# Side-chain edits at a nanobody's interface with an eL8-family protein

The target is a ribosomal protein eL8/eL30/eS12/Gadd45 domain-containing protein from Eubacteriales. Its binding site combines a helix face, neighbouring strands and loops, and the C-terminal end, with charged residues bordering a hydrophobic patch.

Target sequence: MKDKVFNYLGLAARGRLIVNGYNTCIFMAGKGKIKLIIMAEDLSENSAKKMIKLAKSRNIPYRVYGDKESLSHITGRTDSGIFGITDENITKVILEEIDHKKS

Starting nanobody (VHH): EVQLVESGGGLVQPGGSLRLSCAASGFTYGALVLGWFRQAPGQEREFVAAIFWNIGVKDYSDSAEGRFTISRDNAKNTVYLQMNSLKPEDTGVYFCARIRTNGGTGTADDWGQGTQVTVSS

The predicted pose of the binder on its target:
Amino acid sequence: MKDKVFNYLGLAARGRLIVNGYNTCIFMAGKGKIKLIIMAEDLSENSAKKMIKLAKSRNIPYRVYGDKESLSHITGRTDSGIFGITDENITKVILEEIDHKKS
Amino acid sequence: EVQLVESGGGLVQPGGSLRLSCAASGFTYGALVLGWFRQAPGQEREFVAAIFWNIGVKDYSDSAEGRFTISRDNAKNTVYLQMNSLKPEDTGVYFCARIRTNGGTGTADDWGQGTQVTVSS
């Protein structure tokens, strides 16, 4: 098992539980559908600040994980550094893996 | 296992400066947000500053804004807090922490041991 977070992101993509891109994430967050925001580590500072502001205002968990190339590869989404997870259960397991919780 | 080790505390006169360091190890890839909290006797720990490791975005409390600067050195896996124009009300134990970004307020998952800062004439 090479990277559990990427595995869960791949599962989310196959299950249609992930959206990508700034405009789509804003739209879906406005509907209350985004449960977790993932930002690539090579996202521009401006884009990151905008997404962080959105996440804070909507009380959405947010993390920086992976780079654009890796995230695009595992999710099948081209040219994307911003992802929104729409499922509560898969959000929980992704956060547990990212945050390295004891269990 | 995440380990955080603070240093740089001490006794300083009002108006003086100190630079705190936090050496960090054991972090998993990508999700690192580090910051500083402080605790005066009889008080709860209060947020001072945070930095998102990979993207460099910084956040400050109202009391820190303009006087304190958080920064990082990727090569040394170290976070710094430069504290200028220190006041007696800045006295307390300063803790380095790994911060979890769960919406509007951050919480800390991992703490260092703390370093004492005393601002007194």
């Amino acid at each position: 098992m090479k990277d559990k977070v990427f595995n869960y992101l791949g599962l989310a993509a196959r299950g249609r539980l992930i959206v990508n891109g700034y405009n789509t994430c804003i739209f879906m967050a406005g509907k209350g559908k985004i449960k977790l925001i993932i930002m690539a580590e090579d996202l521009s500072e401006n884009s990151a600040k905008k997404m962080i502001k959105l996440a804070k205002s909507r009380n959405i968990p947010y993390r920086v994980y992976g780079d654009k190339e890796s995230l695009s590869h595992i999710t099948g989404r081209t040219d994307s550094g911003i992802f929104g997870i729409t499922d509560e259960n898969i959000t929980k397991v992704i956060l547990e893996e990212i945050d390295h919780k004891k269990s | 296992e995440v380990q955080l080790v603070e240093s740089g505390g001490g006794l300083v006169q009002p108006g003086g400066s100190l630079r705190l360091s936090c050496a960090a190890s054991g972090f998993t890839y990508g999700a690192l947000v580090l910051g500083w909290f402080r605790q005066a006797p009889g008080q709860e720990r209060e947020f001072v500053a945070a930095i998102f490791w990979n993207i460099g975005v910084k956040d400050y409390s109202d009391s820190a804004e303009g006087r304190f600067t958080i920064s990082r050195d990727n090569a040394k896996n170290t976070v710094y807090l430069q504290m200028n124009s220190l006041k007696p009300e800045d006295t307390g134990v300063y803790f380095c922490a790994r911060i979890r970004t769960n919406g509007g307020t951050g919480t800390a998952d991992d703490w260092g041991q703390g370093t004492q800062v005393t601002v007194s004439s």

All structures and outcomes here were computed, with nothing measured at the bench. Residues are numbered sequentially along each chain, without an antibody scheme.

At the start, the binder's CDR2 loop laid Phe52, Ile55 and Val57 against a patch formed by target Ile52, Tyr62 and Val64. Its CDR3 loop hydrogen-bonded along the strand carrying target Tyr62 and Arg63.

## CDR3 and the strand edge

The N102D variant was a far poorer predicted binder than the starting design, which remained the running best. Binder Asn102 had hydrogen-bonded to target Arg63. Aspartate might seem a natural partner for arginine, yet the variant could not be placed reliably on the target. Perhaps the site needed the amide's hydrogen-bond donor, or stripping water from a new charge cost too much.

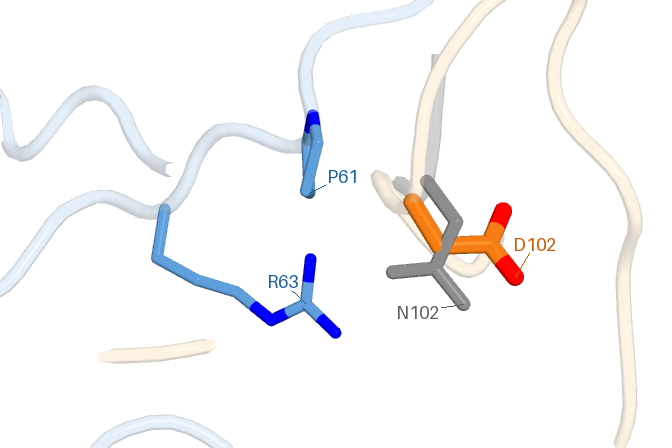
N102D beside target Pro61 and Arg63, with the old side chain gray, the new one orange and target residues blue. Only one of the repeated predictions is pictured each time, with dashes for its possible hydrogen bonds; a bond that most other predictions lack is treated as absent in the text.

G104N/D110R was predicted to boost binding greatly and became the running best. Binder residue 104 kept its backbone hydrogen bond to target Asn59, and residue 110 had no lasting contact before or after. The gains appeared in CDR1: Thr28 formed a backbone hydrogen bond with target Lys102, Ala31 met target Val64, and Leu32 met target Ser103. Replacing a flexible glycine may have steadied CDR3 and reseated the binder, but this variant could not separate the two edits.

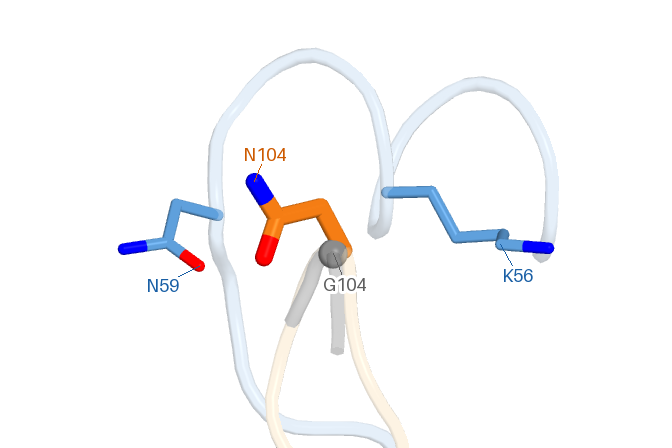
G104N near target Lys56 and Asn59.

The predicted effect of G103Q was strongly negative. Binder Gly103 had made a backbone-to-backbone hydrogen bond with target Ile60, and with glutamine no dependable arrangement emerged. Glycine allows close approach and unusual backbone angles, either of which this loop may have required.

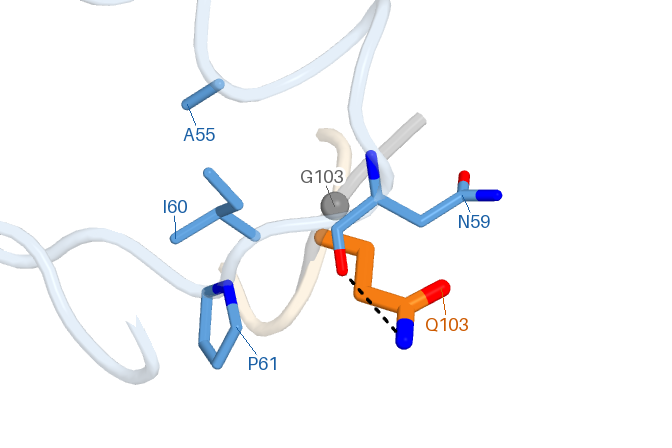
G103Q among target Ala55, Asn59, Ile60 and Pro61.

## CDR1 and the target's tail

L32Y made a much poorer predicted binder. Binder Leu32 had rested against Ser103, the target's last residue, whereas tyrosine found no stable partner. The binder also lost its Val2 and Thr28 contacts with target Lys102, and Thr28 moved to target Lys101. The larger ring probably disturbed how CDR1 met the tail.

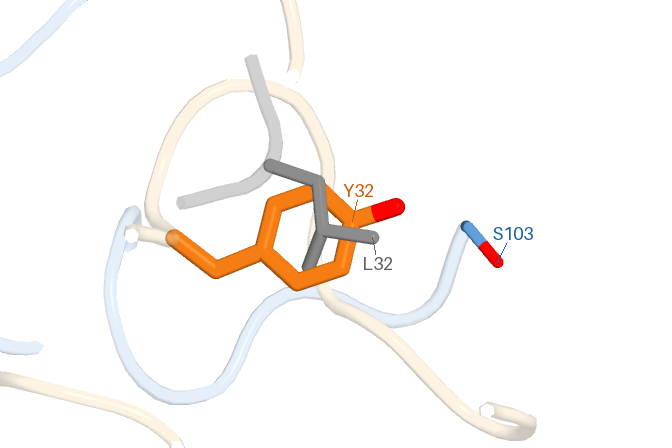
L32Y next to target Ser103.

## CDR2 and CDR3 around the helix face

G56Q/N104G was predicted to diminish binding sharply. Binder residue 56 only grazed target Glu45 in either form, while restoring Gly104 cost the backbone bond to target Asn59. Contacts with target Lys102 also went, despite new ones from binder Tyr29. Since Arg110 was still present, this hinted that Asn104 mattered in the earlier gain, though G56Q could have done harm of its own.

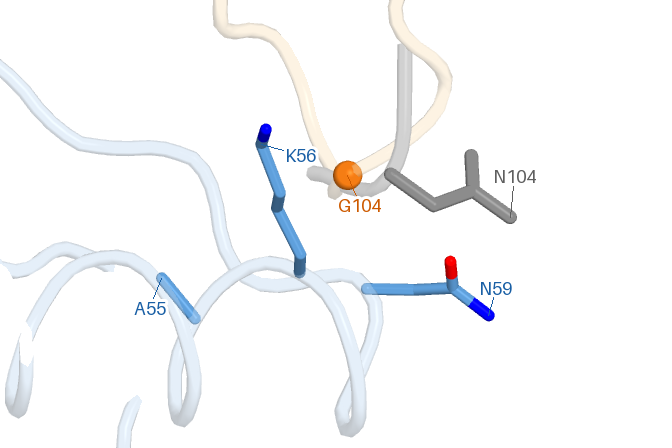
N104G alongside target Ala55, Lys56 and Asn59.

N54S gave a better predicted binder and was carried forward. Binder Asn54 had by now only brushed target Glu41, whereas serine settled against it. The shorter polar side chain plausibly fitted more easily beside this acidic loop residue. Elsewhere, binder Arg98 gained contact with target Ser103, and binder Ala31 left target Val64.

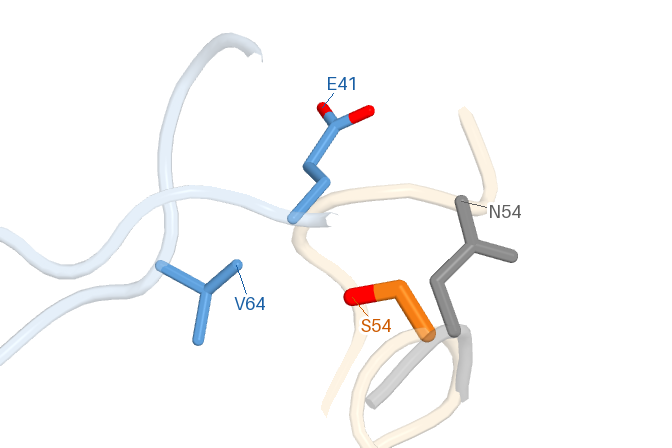
N54S with target Glu41 and Val64.

For I55L/G103Y, the predicted effect was strongly negative. Binder Ile55 had lain against target Glu41 and Ala48, and binder Gly103 had bonded to target Ile60, but the variant had no credible binding mode. The earlier G103Q result cast suspicion on the tyrosine, although this pair alone could not settle the blame.

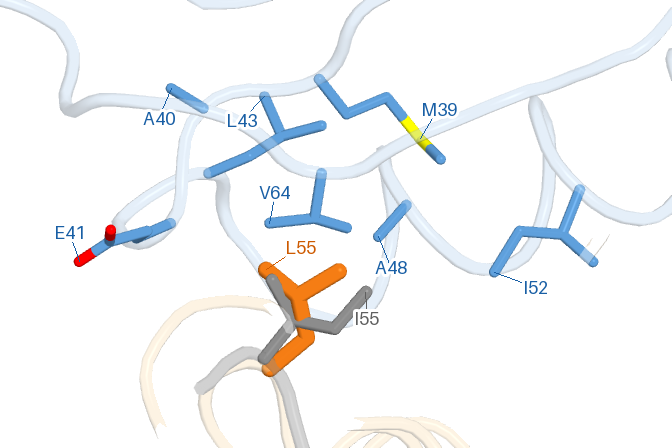
I55L amid target Glu41, Leu43, Ala48 and Val64.

D59Q was predicted to diminish binding greatly. Binder Asp59 had formed a salt bridge with Lys56 on the target helix, and the glutamine variant could not be positioned with confidence. Glutamine can hydrogen-bond but carries no charge, so the charge pair was probably an important anchor.

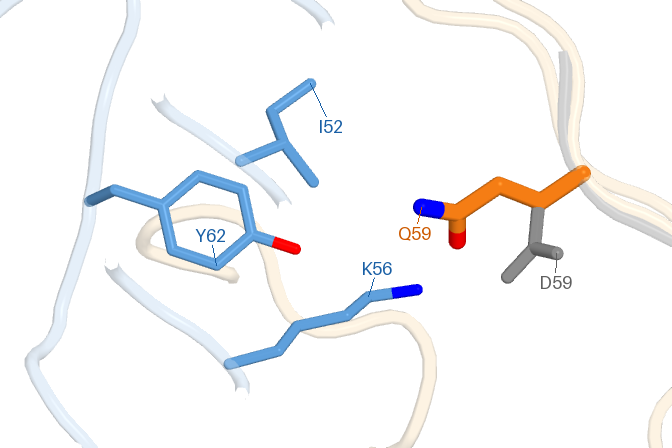
D59Q laid onto the earlier design's pose, near target Ile52, Lys56 and Tyr62.

F52V produced a poorer predicted binder. The ring of binder Phe52 had covered target Ile52, Tyr62 and Val64, while valine scarcely reached the latter two. CDR3 also lost hydrogen bonds to target Ile60, Tyr62 and Arg63. The ring therefore seemed both to fill the hydrophobic patch and to support the adjacent loop.

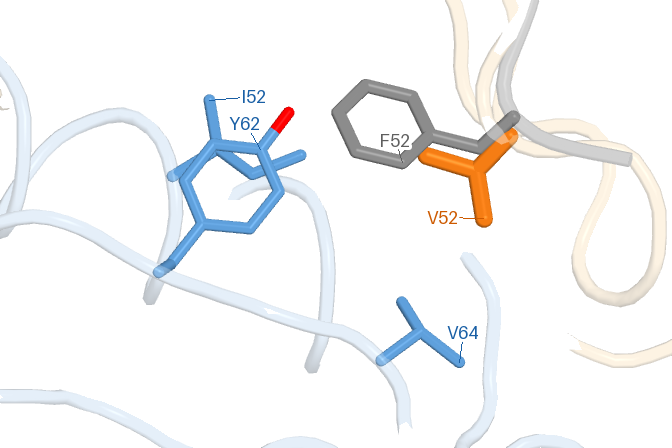
F52V facing target Ile52, Tyr62 and Val64.

I55N had a large negative predicted effect. Binder Asn55 gained a hydrogen bond to the backbone of target Glu41 but gave up isoleucine's contact with target Ala48, and the binder's hold on target Lys102 loosened. A new hydrogen bond often fails to repay the cost of putting a polar group in nonpolar surroundings, as may have happened here.

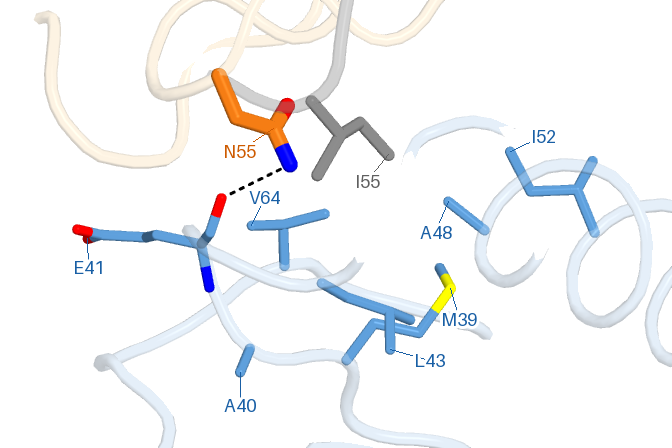
I55N surrounded by target Met39, Glu41, Leu43 and Ala48.

I55L alone was predicted to boost binding and became the running best. Where isoleucine had touched target Glu41 and Ala48, leucine nestled against target Leu43, Ala48 and Val64, and binder Ala31 regained its contact with that valine. Leucine is the same size but branches farther from the backbone, which apparently suited this hydrophobic recess. The result also pointed to G103Y as the damaging half of the earlier pair.

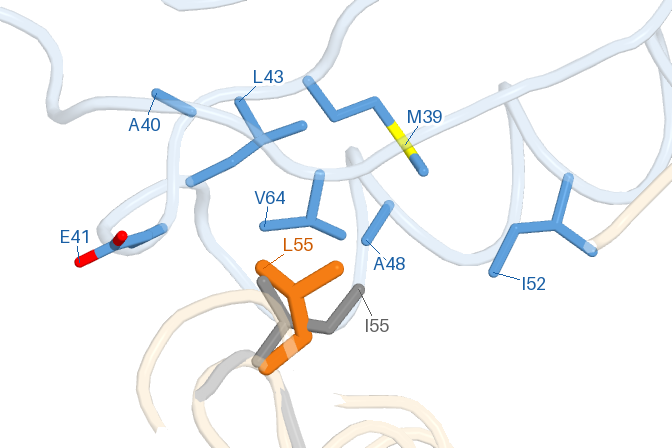
I55L amid target Glu41, Leu43, Ala48 and Val64.

## The CDR3 backbone

T101Q/G103Y was a far poorer predicted binder. Binder Thr101 had paired its backbone with target Tyr62 and used its hydroxyl for a further bond to that backbone, close to the bond between binder Gly103 and target Ile60. No trustworthy complex was obtained. With G103Y already implicated, little could be concluded about T101Q.

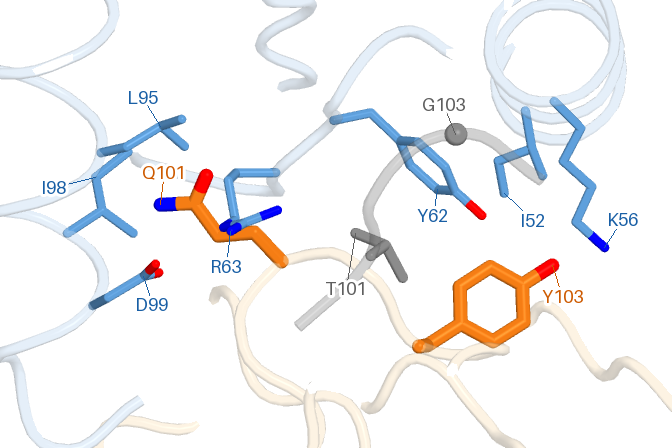
T101Q/G103Y laid onto the earlier design's pose, near target Lys56, Tyr62, Arg63 and Asp99.

G103W was predicted to diminish binding severely. With the largest side chain replacing the glycine that had bonded to target Ile60, the binder found no convincing placement. Tryptophan offers ample surface to bury, but there was probably no room for it where the two backbones met.

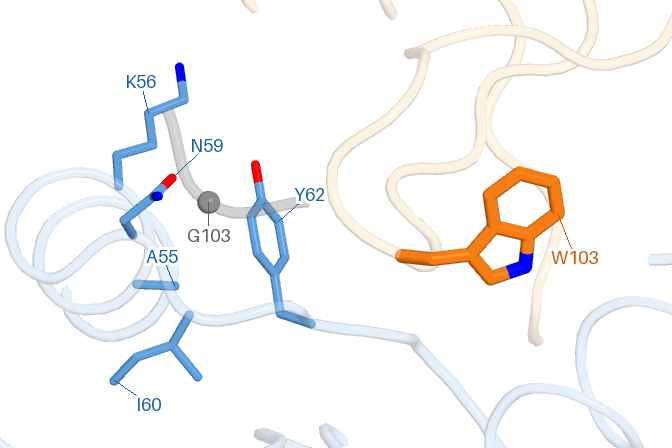
G103W laid onto the earlier design's pose, beside target Ala55, Asn59 and Ile60.

## The CDR1 rim

T28N left predicted binding about the same, and the running best kept its threonine. The backbone bond from binder Thr28 to target Lys102 gave way to glancing contacts with target Glu41, Tyr65, Lys102 and Ser103. Meanwhile, binder Thr101 gained a hydrogen bond to target Arg63, which may have offset the loss.

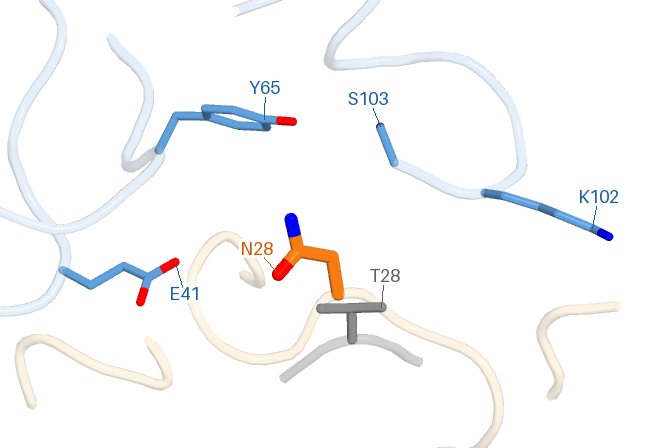
T28N near target Glu41, Tyr65, Lys102 and Ser103.

The predicted effect of G30E was strongly negative. Binder Gly30 had only skimmed target Glu41 and Val64. Glutamate added a hydrogen bond to the backbone of target Gly66, but pressed its negative charge against target Glu41. Repulsion between the carboxylates likely outweighed the new bond.

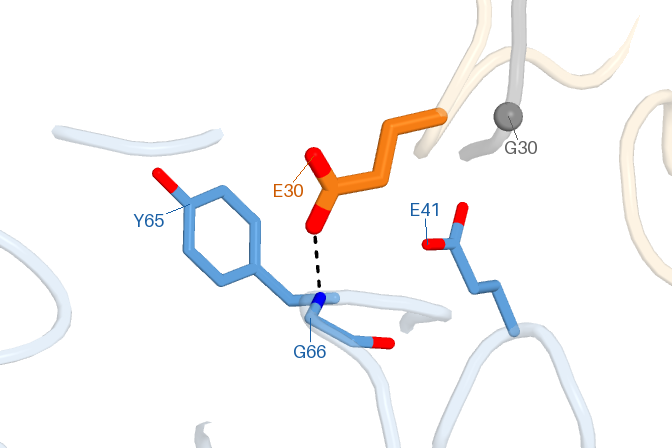
G30E with target Glu41, Tyr65 and Gly66.

## The middle and base of CDR3

G103L/D109G yielded a much poorer predicted binder. Binder Gly103 had bonded to target Ile60, while binder Asp109 had made only marginal contact with target Asp99. The variant had no well-defined position on the target. Losing Gly103 was the likelier cause given the other substitutions there, although D109G was never tested alone.

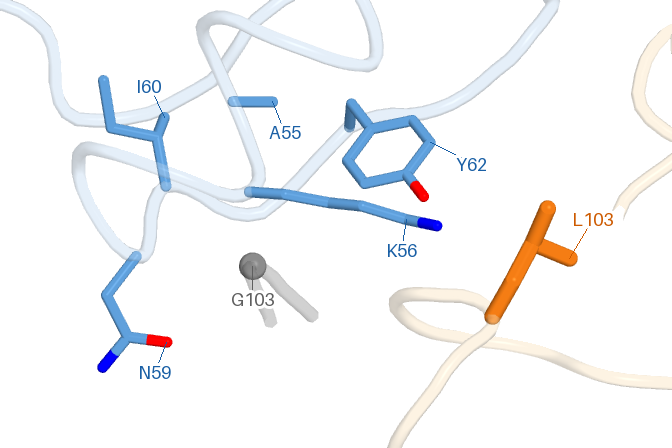
G103L laid onto the earlier design's pose, beside target Ala55, Asn59 and Ile60.

## The whole interface

The best design overall carried N54S/I55L/G104N/D110R. It was a far better predicted binder than the start, with a confidently modelled interface.

Final sequence: EVQLVESGGGLVQPGGSLRLSCAASGFTYGALVLGWFRQAPGQEREFVAAIFWSLGVKDYSDSAEGRFTISRDNAKNTVYLQMNSLKPEDTGVYFCARIRTNGNTGTADRWGQGTQVTVSS

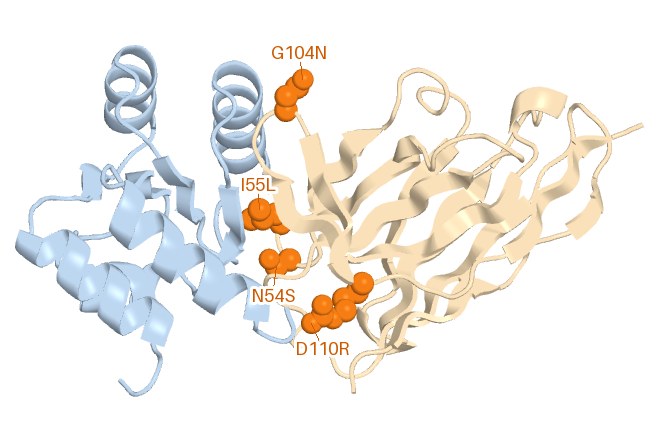
The final complex, with the target pale blue, the binder pale orange and side chains that differ from the start as orange spheres.

The predictions favored a well-fitted hydrophobic centre in CDR2: aromatic Phe52 over target Ile52, Tyr62 and Val64, and Leu55 against target Leu43, Ala48 and Val64. On either side, they favored a small polar Ser54, hydrogen-bonded to the backbone of target Glu41, and a negatively charged Asp59 opposite target Lys56.

In CDR3, the preferred design ran hydrogen bonds from binder residues 101–104 to the target stretch between Asn59 and Arg63, keeping Thr101, neutral Asn102 and Gly103. Asn104 and Arg110 were favored as a pair. The target's C-terminal end was held by binder Val2, Thr28, Leu32 and Arg98, with salt bridges from binder Glu1 to target Lys102 and from binder Arg100 to target Asp99.

The predictions argued against adding bulk at binder positions 103 or 32, placing an acid at 30 or 102, shrinking the ring at 52, making 55 polar, or neutralizing 59.